# Shaping a nanobody to a core-binding domain

The surface covered by this nanobody combines helical residues with a short loop, placing aromatic and aliphatic side chains among charged ones. It belongs to a core-binding (CB) domain-containing protein from Kiritimatiellales.

Target sequence: MAKEHVKRKMSGKEQVFWGKYAEKLAKYGVSGRNAEWHVRRAQEFVYGLDGLKLNAVSSAYLDSYLDVLGRTPGFKVWQLRQVIYALRILFLEMTELDWPAAYDWKKGSGRLIRHFGIQLPWQAVF

Starting nanobody: EVQLVESGGGLVQAGGSLRLSCAASGFTISGYGMYWYRQAPGKEREWVAAILRNGRTHYADSVKGRFTISRDNSKNTVYLQMNSLKPEDTAVYYCNVGLGGRENFADDYWGQGTQVTVSS

The predicted pose of the binder on its target:
Amino acid sequence: MAKEHVKRKMSGKEQVFWGKYAEKLAKYGVSGRNAEWHVRRAQEFVYGLDGLKLNAVSSAYLDSYLDVLGRTPGFKVWQLRQVIYALRILFLEMTELDWPAAYDWKKGSGRLIRHFGIQLPWQAVF
Amino acid sequence: EVQLVESGGGLVQAGGSLRLSCAASGFTISGYGMYWYRQAPGKEREWVAAILRNGRTHYADSVKGRFTISRDNSKNTVYLQMNSLKPEDTAVYYCNVGLGGRENFADDYWGQGTQVTVSS
């Protein structure tokens, strides 16, 4: 899935952006291999915007993105949590948007229940 | 040569409407996302609306439901219909496109802007 997804043809602007993002990850205690995965999750989001600029992304767009991932066959609970954490840092540290500070990043638990369980008993989740 | 020329700005009463135009030359708008930004006095430039290559539209929360972005590929022109205008919509409005590279890392081209002033 992941190791061949190393960016080898990044422009200078891309290298600066992702280098800064990696520096911000370290501020949050994310380093080494874990930081590589966070970068990949953020890149999957940014490069999947299909023409929408990062500073133009709405909270509703992010909600929809996470809902789709939660419904993706084979996508696991811990992967969705990792995506949410990576995107939180991306939006808080790498954008000029105001809404990320007020966004409910803890919604992930509700999405996990709705998407994976199709109404799983709470005991099975915890 | 890439050029973006905005027009349609002016003075309007609160509650009124304006239609902005952005005439593009030097490239074909149908191949790219097109964007409106605005900058109020003493503030940083902020994104307002986008129309993507596939025709999907996106809006800043502050204008959603009041503003509509559209384009006419035959005229190579992008529009911003602004309804229910408020004094806080007062700004210079800029048209923008990214060319040469991946969208978030492309070179930005800007028009000179058109002034919109909404009086209370």

All structures and binding outcomes here were computed, not measured. Numbering runs sequentially along each chain, without an antibody scheme.

In the starting model, the binder's CDR3 reached the target's helical Lys13, Glu14, Phe17, Val46 and Tyr47. All three CDRs met the target loop from Asp50 to Lys53, and framework Trp47 rested on target Ala56. Each trial altered the baseline, the best design up to that point.

## Trial 1. Binder position 52

Changing leucine 52 to tyrosine in CDR2 caused a large predicted loss. The leucine had packed against target Gly51 and Leu52, whereas the variant could not be placed confidently. A bulky ring may fit poorly against this loop.

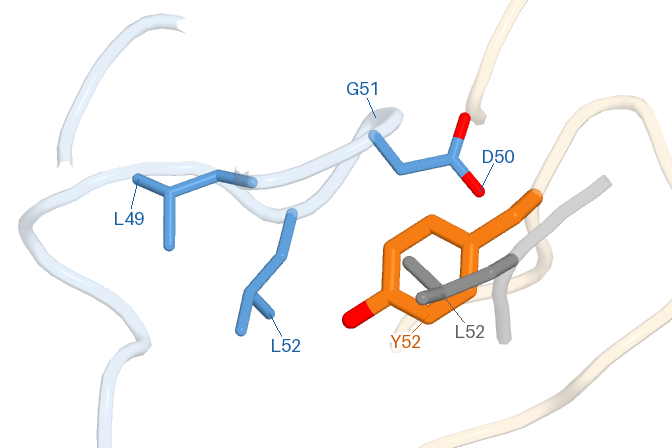
Leucine 52 to tyrosine near target Leu49 through Leu52, with the old side chain gray, the new one orange and the target blue. Only one of the repeated predictions is pictured each time, with dashes for its possible hydrogen bonds; the description keeps to bonds found in a majority of the models.

## Trial 2. Binder position 102

With arginine 102 changed to tryptophan in CDR3, predicted binding was weaker. Arginine had formed a salt bridge with target Glu14 and lain against Tyr47. No reliable pose emerged, perhaps because tryptophan cannot replace the charge pairing.

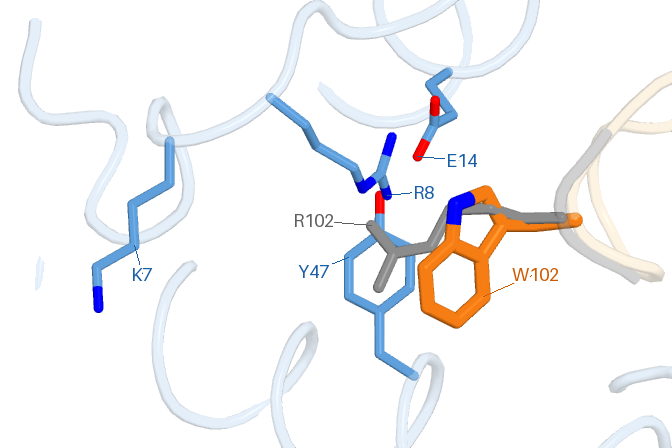
Arginine 102 to tryptophan near target Lys7, Arg8, Glu14 and Tyr47.

## Trial 3. Binder position 33

Changing glycine 33 to alanine in CDR1 gave a predicted gain. Glycine had made no consistent contact, but the new methyl group touched target Gly51, probably filling a small gap. Binder Leu52 also shifted its packing from target Leu52 to Asp50. This design became the baseline.

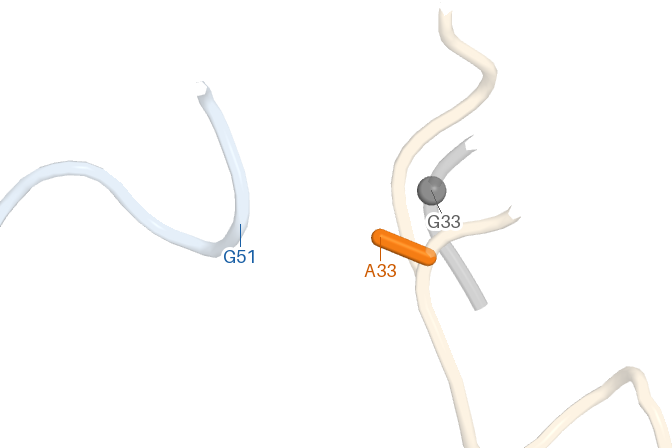
Glycine 33 to alanine beside target Gly51.

## Trial 4. Binder positions 102 and 105

Two CDR3 changes, arginine 102 to glycine and phenylalanine 105 to tryptophan, were expected to make a much weaker binder. Arginine had paired with target Glu14, though close to the like-charged Arg8. Phenylalanine had nestled among target Lys13, Glu14, Phe17, Trp18, Val46 and Tyr47. The variant's placement was uncertain, and either lost charge or added bulk could be responsible.

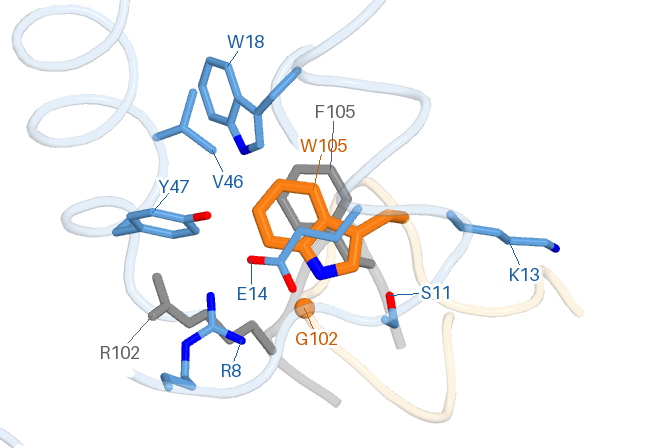
Arginine 102 to glycine and phenylalanine 105 to tryptophan near target Arg8, Lys13, Glu14, Trp18, Val46 and Tyr47.

## Trial 5. Binder position 104

Predicted binding fell sharply on changing asparagine 104 to leucine in CDR3. The asparagine had hydrogen-bonded to the backbone of target Leu52 and Leu54 and packed against Lys53. Leucine is similar in size but lacks the amide, which may explain why no convincing complex formed.

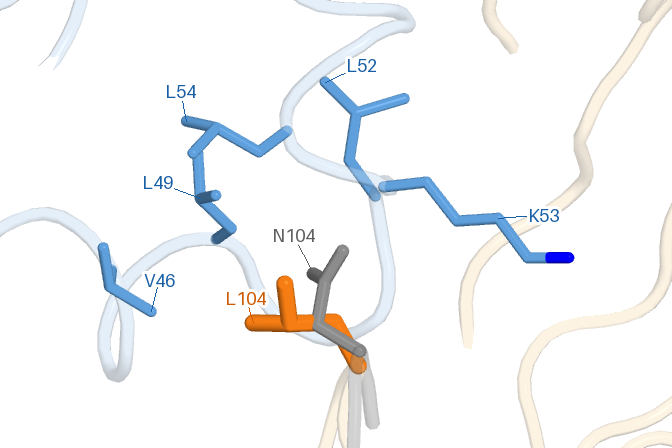
Asparagine 104 to leucine near target Val46, Leu49, Leu52, Lys53 and Leu54.

## Trial 6. Binder position 52

Changing leucine 52 to glutamine brought a large predicted loss. Leucine's packing on target Asp50 and Gly51 gave way to hydrogen bonds with the Leu49 and Asp50 backbone and contact with target Leu52. Binder Tyr35 also gained a bond to the target's Lys53 backbone. Polar groups must shed water to bind, so these bonds may not have compensated for a compact, nonpolar contact.

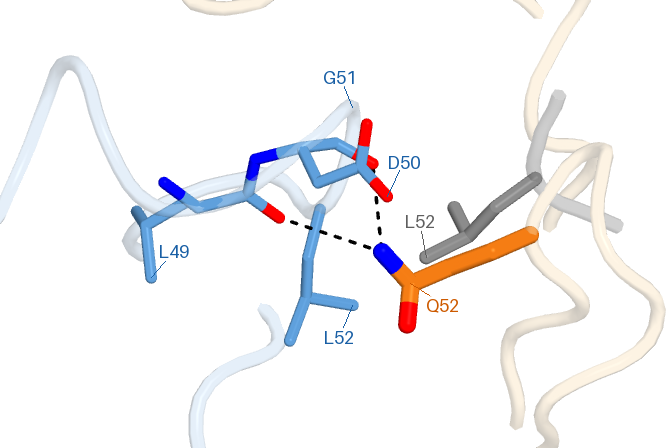
Leucine 52 to glutamine near target Leu49 through Leu52.

## Trial 7. Binder position 106

After alanine 106 was changed to valine in CDR3, predicted binding was far weaker. Its backbone hydrogen bond to target Lys13 survived, binder Tyr35 and Tyr37 gained bonds to target Lys53, and binder Leu52 met target Leu52. These contacts do not explain the loss.

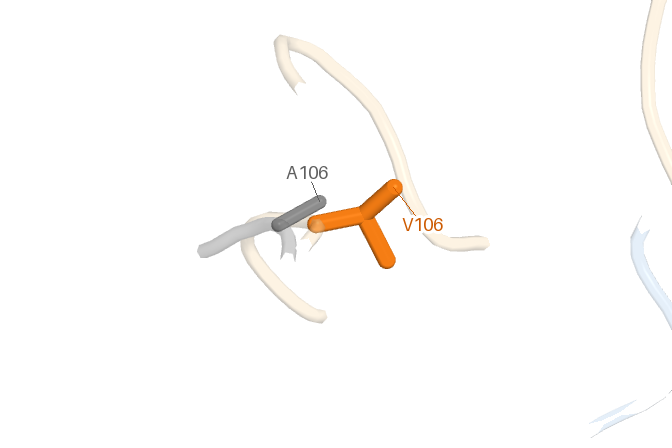
Alanine 106 to valine, with no target residue close enough to be drawn.

## Trial 8. Binder positions 35 and 53

Combining tyrosine 35 to leucine in CDR1 with arginine 53 to lysine in CDR2 produced a large predicted loss. Tyrosine had bonded to the backbone of target Gly51 and leaned on Lys53, while arginine had no stable partner. The variant had no dependable pose. Losing a polar group near target Lys53 may have mattered, but neither change was tested alone.

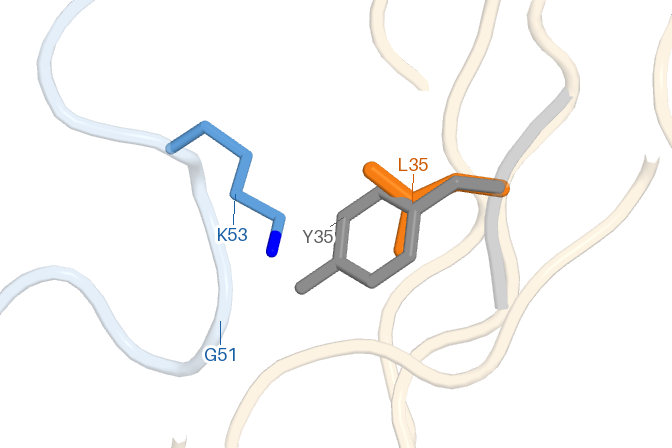
Tyrosine 35 to leucine near target Gly51 and Lys53, with the variant laid onto the baseline's pose.

## Trial 9. Binder position 105

Changing phenylalanine 105 to tyrosine was expected to give a far weaker binder. The original ring had sat against target Phe17, Trp18, Val46 and their neighbors, yet one added hydroxyl left the pose unresolved. This largely nonpolar pocket probably lacks room or a partner for it.

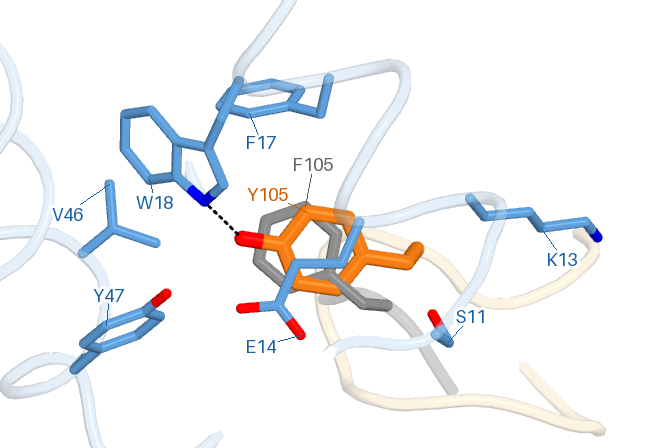
Phenylalanine 105 to tyrosine among target Lys13, Glu14, Phe17, Trp18, Val46 and Tyr47.

## Trial 10. Binder position 107

A large predicted loss followed the change of aspartate 107 to tryptophan in CDR3. Aspartate had formed a salt bridge with target Lys13, and the variant could not be positioned reliably. Lost charge, extra bulk or both may have been the cause.

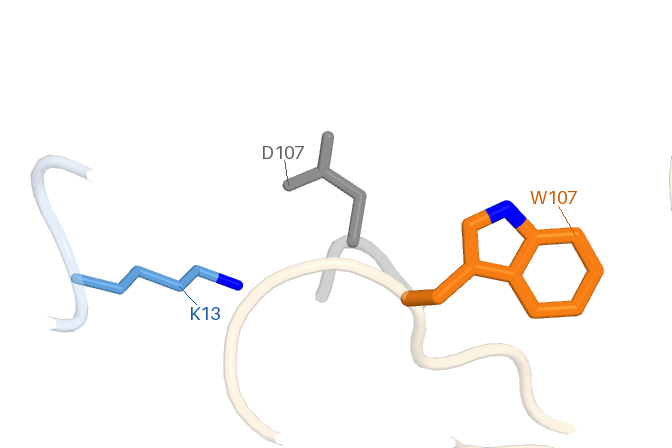
Aspartate 107 to tryptophan beside target Lys13.

## Trial 11. Binder position 58

Changing histidine 58 to leucine in CDR2 made predicted binding much weaker. Both side chains touched target Leu52, but binder Leu52 lost its contact with target Asp50. A flat ring may suit this spot better than a branched chain.

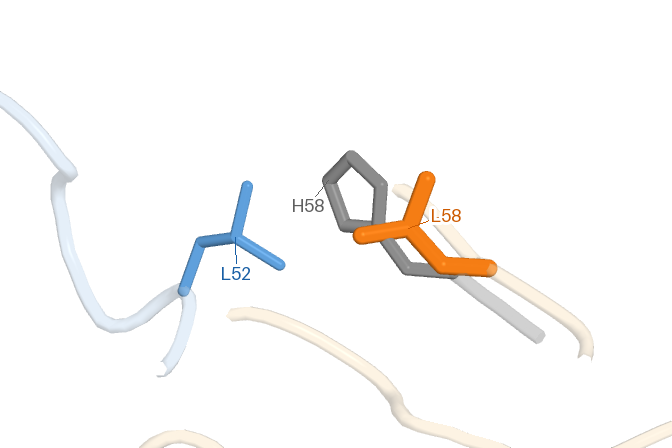
Histidine 58 to leucine beside target Leu52.

## Trial 12. Binder position 53

With arginine 53 changed to histidine, the design was expected to be a weaker binder. Arginine had held no lasting contact, and histidine only grazed target Asp50, so the contacts offer no clear explanation.

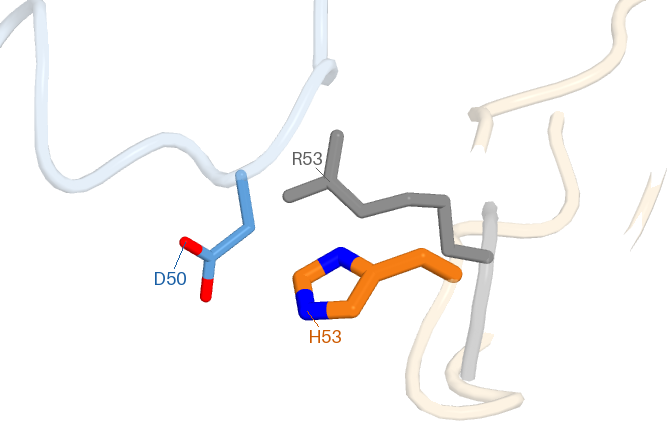
Arginine 53 to histidine near target Asp50.

## Trial 13. Binder positions 58 and 103

Pairing histidine 58 to methionine with glutamate 103 to glutamine in CDR3 led to a large predicted loss. Methionine kept the contact with target Leu52. Glutamate had bonded to the target's Gly51 backbone, and glutamine added the backbones of Tyr47 and Asp50. Binder Asn54 gained a bond to target Asp50, while binder Leu52 lost its packing there. Extra hydrogen bonds again brought no net benefit, though neither change can be singled out.

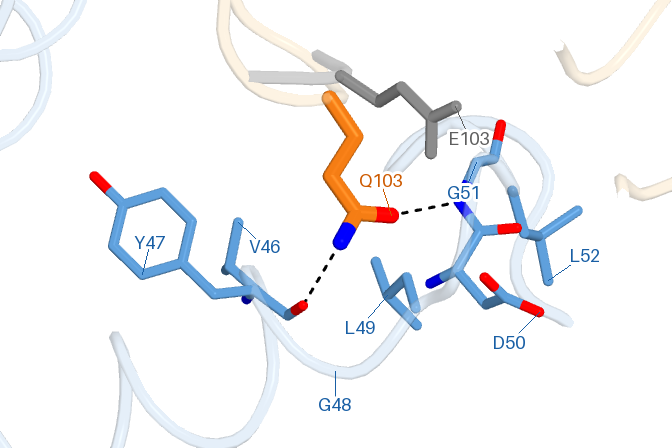
Glutamate 103 to glutamine near target Val46 through Leu52.

## Trial 14. Binder position 106

Changing alanine 106 to tryptophan left predicted binding far weaker. Alanine's backbone had bonded to target Lys13, but the variant found no convincing pose. Taken with the valine result, this suggests that CDR3 needs a small residue here to hold its shape.

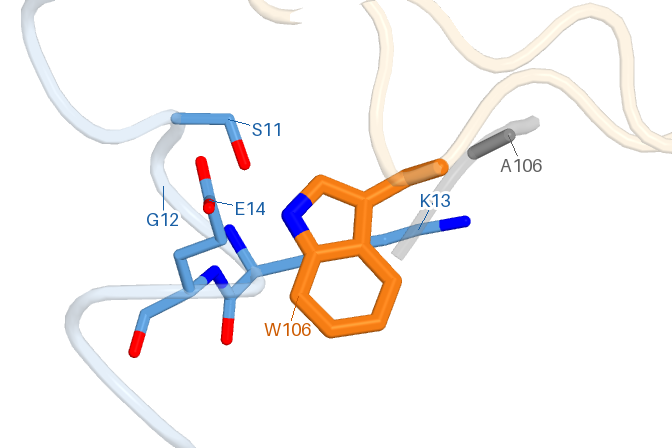
Alanine 106 to tryptophan near target Ser11 through Glu14, with the variant laid onto the baseline's pose.

## Trial 15. Binder positions 33 and 58

Changing alanine 33 to proline together with histidine 58 to phenylalanine made predicted binding stronger. Proline kept the contact with target Gly51. Phenylalanine touched target Tyr61 as well as Leu52, while binder Glu103 lost its bond to the Gly51 backbone. A stiffer CDR1 or better aromatic packing could account for the gain. Both changes entered the baseline.

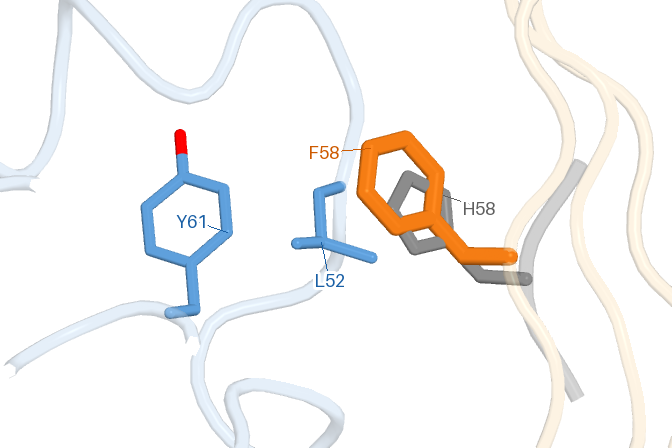
Histidine 58 to phenylalanine beside target Leu52 and Tyr61.

## Trial 16. Binder position 96

Changing asparagine 96 to aspartate in CDR3 resulted in a large predicted loss. Asparagine had only brushed target Lys53, and the variant's pose was uncertain. An acid near lysine looks attractive, and the contacts do not reveal why it fared poorly.

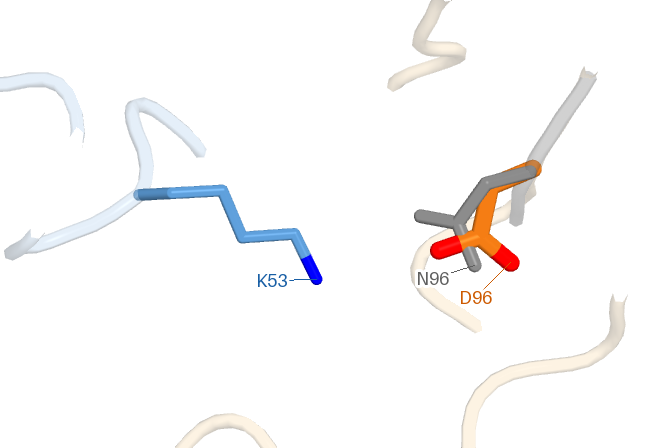
Asparagine 96 to aspartate near target Lys53, with the variant laid onto the baseline's pose.

## Trial 17. Binder position 35

Changing tyrosine 35 to aspartate yielded a predicted gain. Tyrosine's backbone bond to target Gly51 and packing on Gly51 and Lys53 were replaced by a salt bridge with Lys53. That lysine lost its bridge to binder Asp108 but gained a hydrogen bond from binder Asn96, and binder Leu52 regained contact with target Leu52. Position 35 apparently presented a negative charge at a favorable angle, and the change was kept.

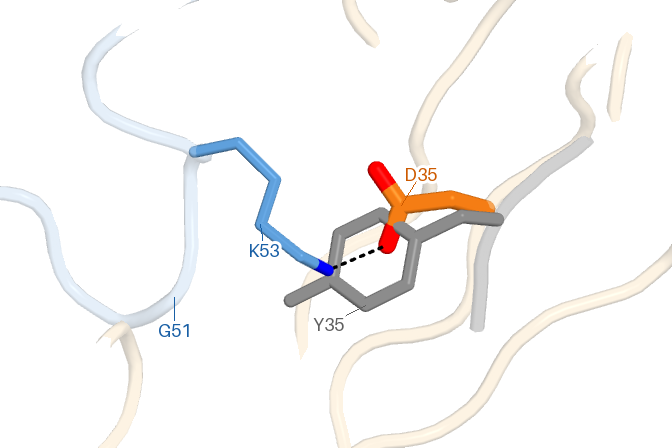
Tyrosine 35 to aspartate beside target Gly51 and Lys53.

## What this target wants from a binder

The best design came from trial 17 and carried Pro33, Asp35 and Phe58. It had a confidently modelled interface and was expected to be a much stronger binder than the starting nanobody.

Final nanobody: EVQLVESGGGLVQAGGSLRLSCAASGFTISGYPMDWYRQAPGKEREWVAAILRNGRTFYADSVKGRFTISRDNSKNTVYLQMNSLKPEDTAVYYCNVGLGGRENFADDYWGQGTQVTVSS

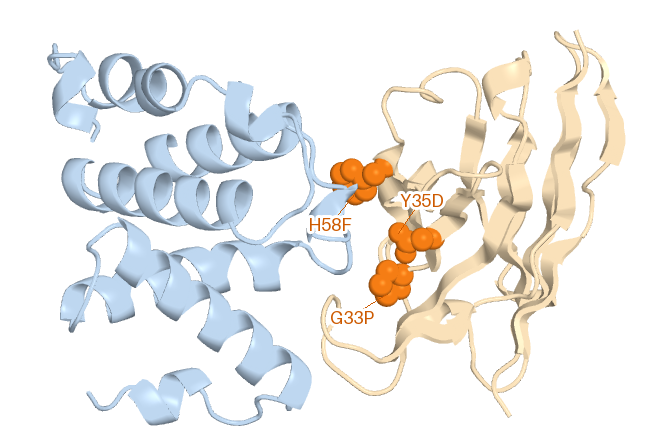
The final complex, with the target pale blue, the binder pale orange and side chains that differ from the start as orange spheres.

On the helical surface, the predictions favor binder Phe105 in the nonpolar pocket, flanked by Arg102 pairing with target Glu14 and Asp107 pairing with target Lys13. A small residue is preferred at binder position 106.

Along the target loop, they favor the amide of binder Asn104 for backbone hydrogen bonds, with binder Asp35 and neutral Asn96 meeting target Lys53. Nonpolar packing completes the site: binder alanine or proline at 33 against target Gly51, leucine at 52 against the loop, and an aromatic ring at 58 against target Leu52 and Tyr61. Proline and phenylalanine were tested only together.

The predictions argue against enlarging binder residues 105 and 106, placing tyrosine or glutamine at 52, and removing the charges at 102 and 107 or the amide at 104. They also disfavor histidine at 53, leucine at 58 and aspartate at 96. Added hydrogen bonds or nearby opposite charges did not by themselves ensure a predicted gain, and their placement appeared to matter more.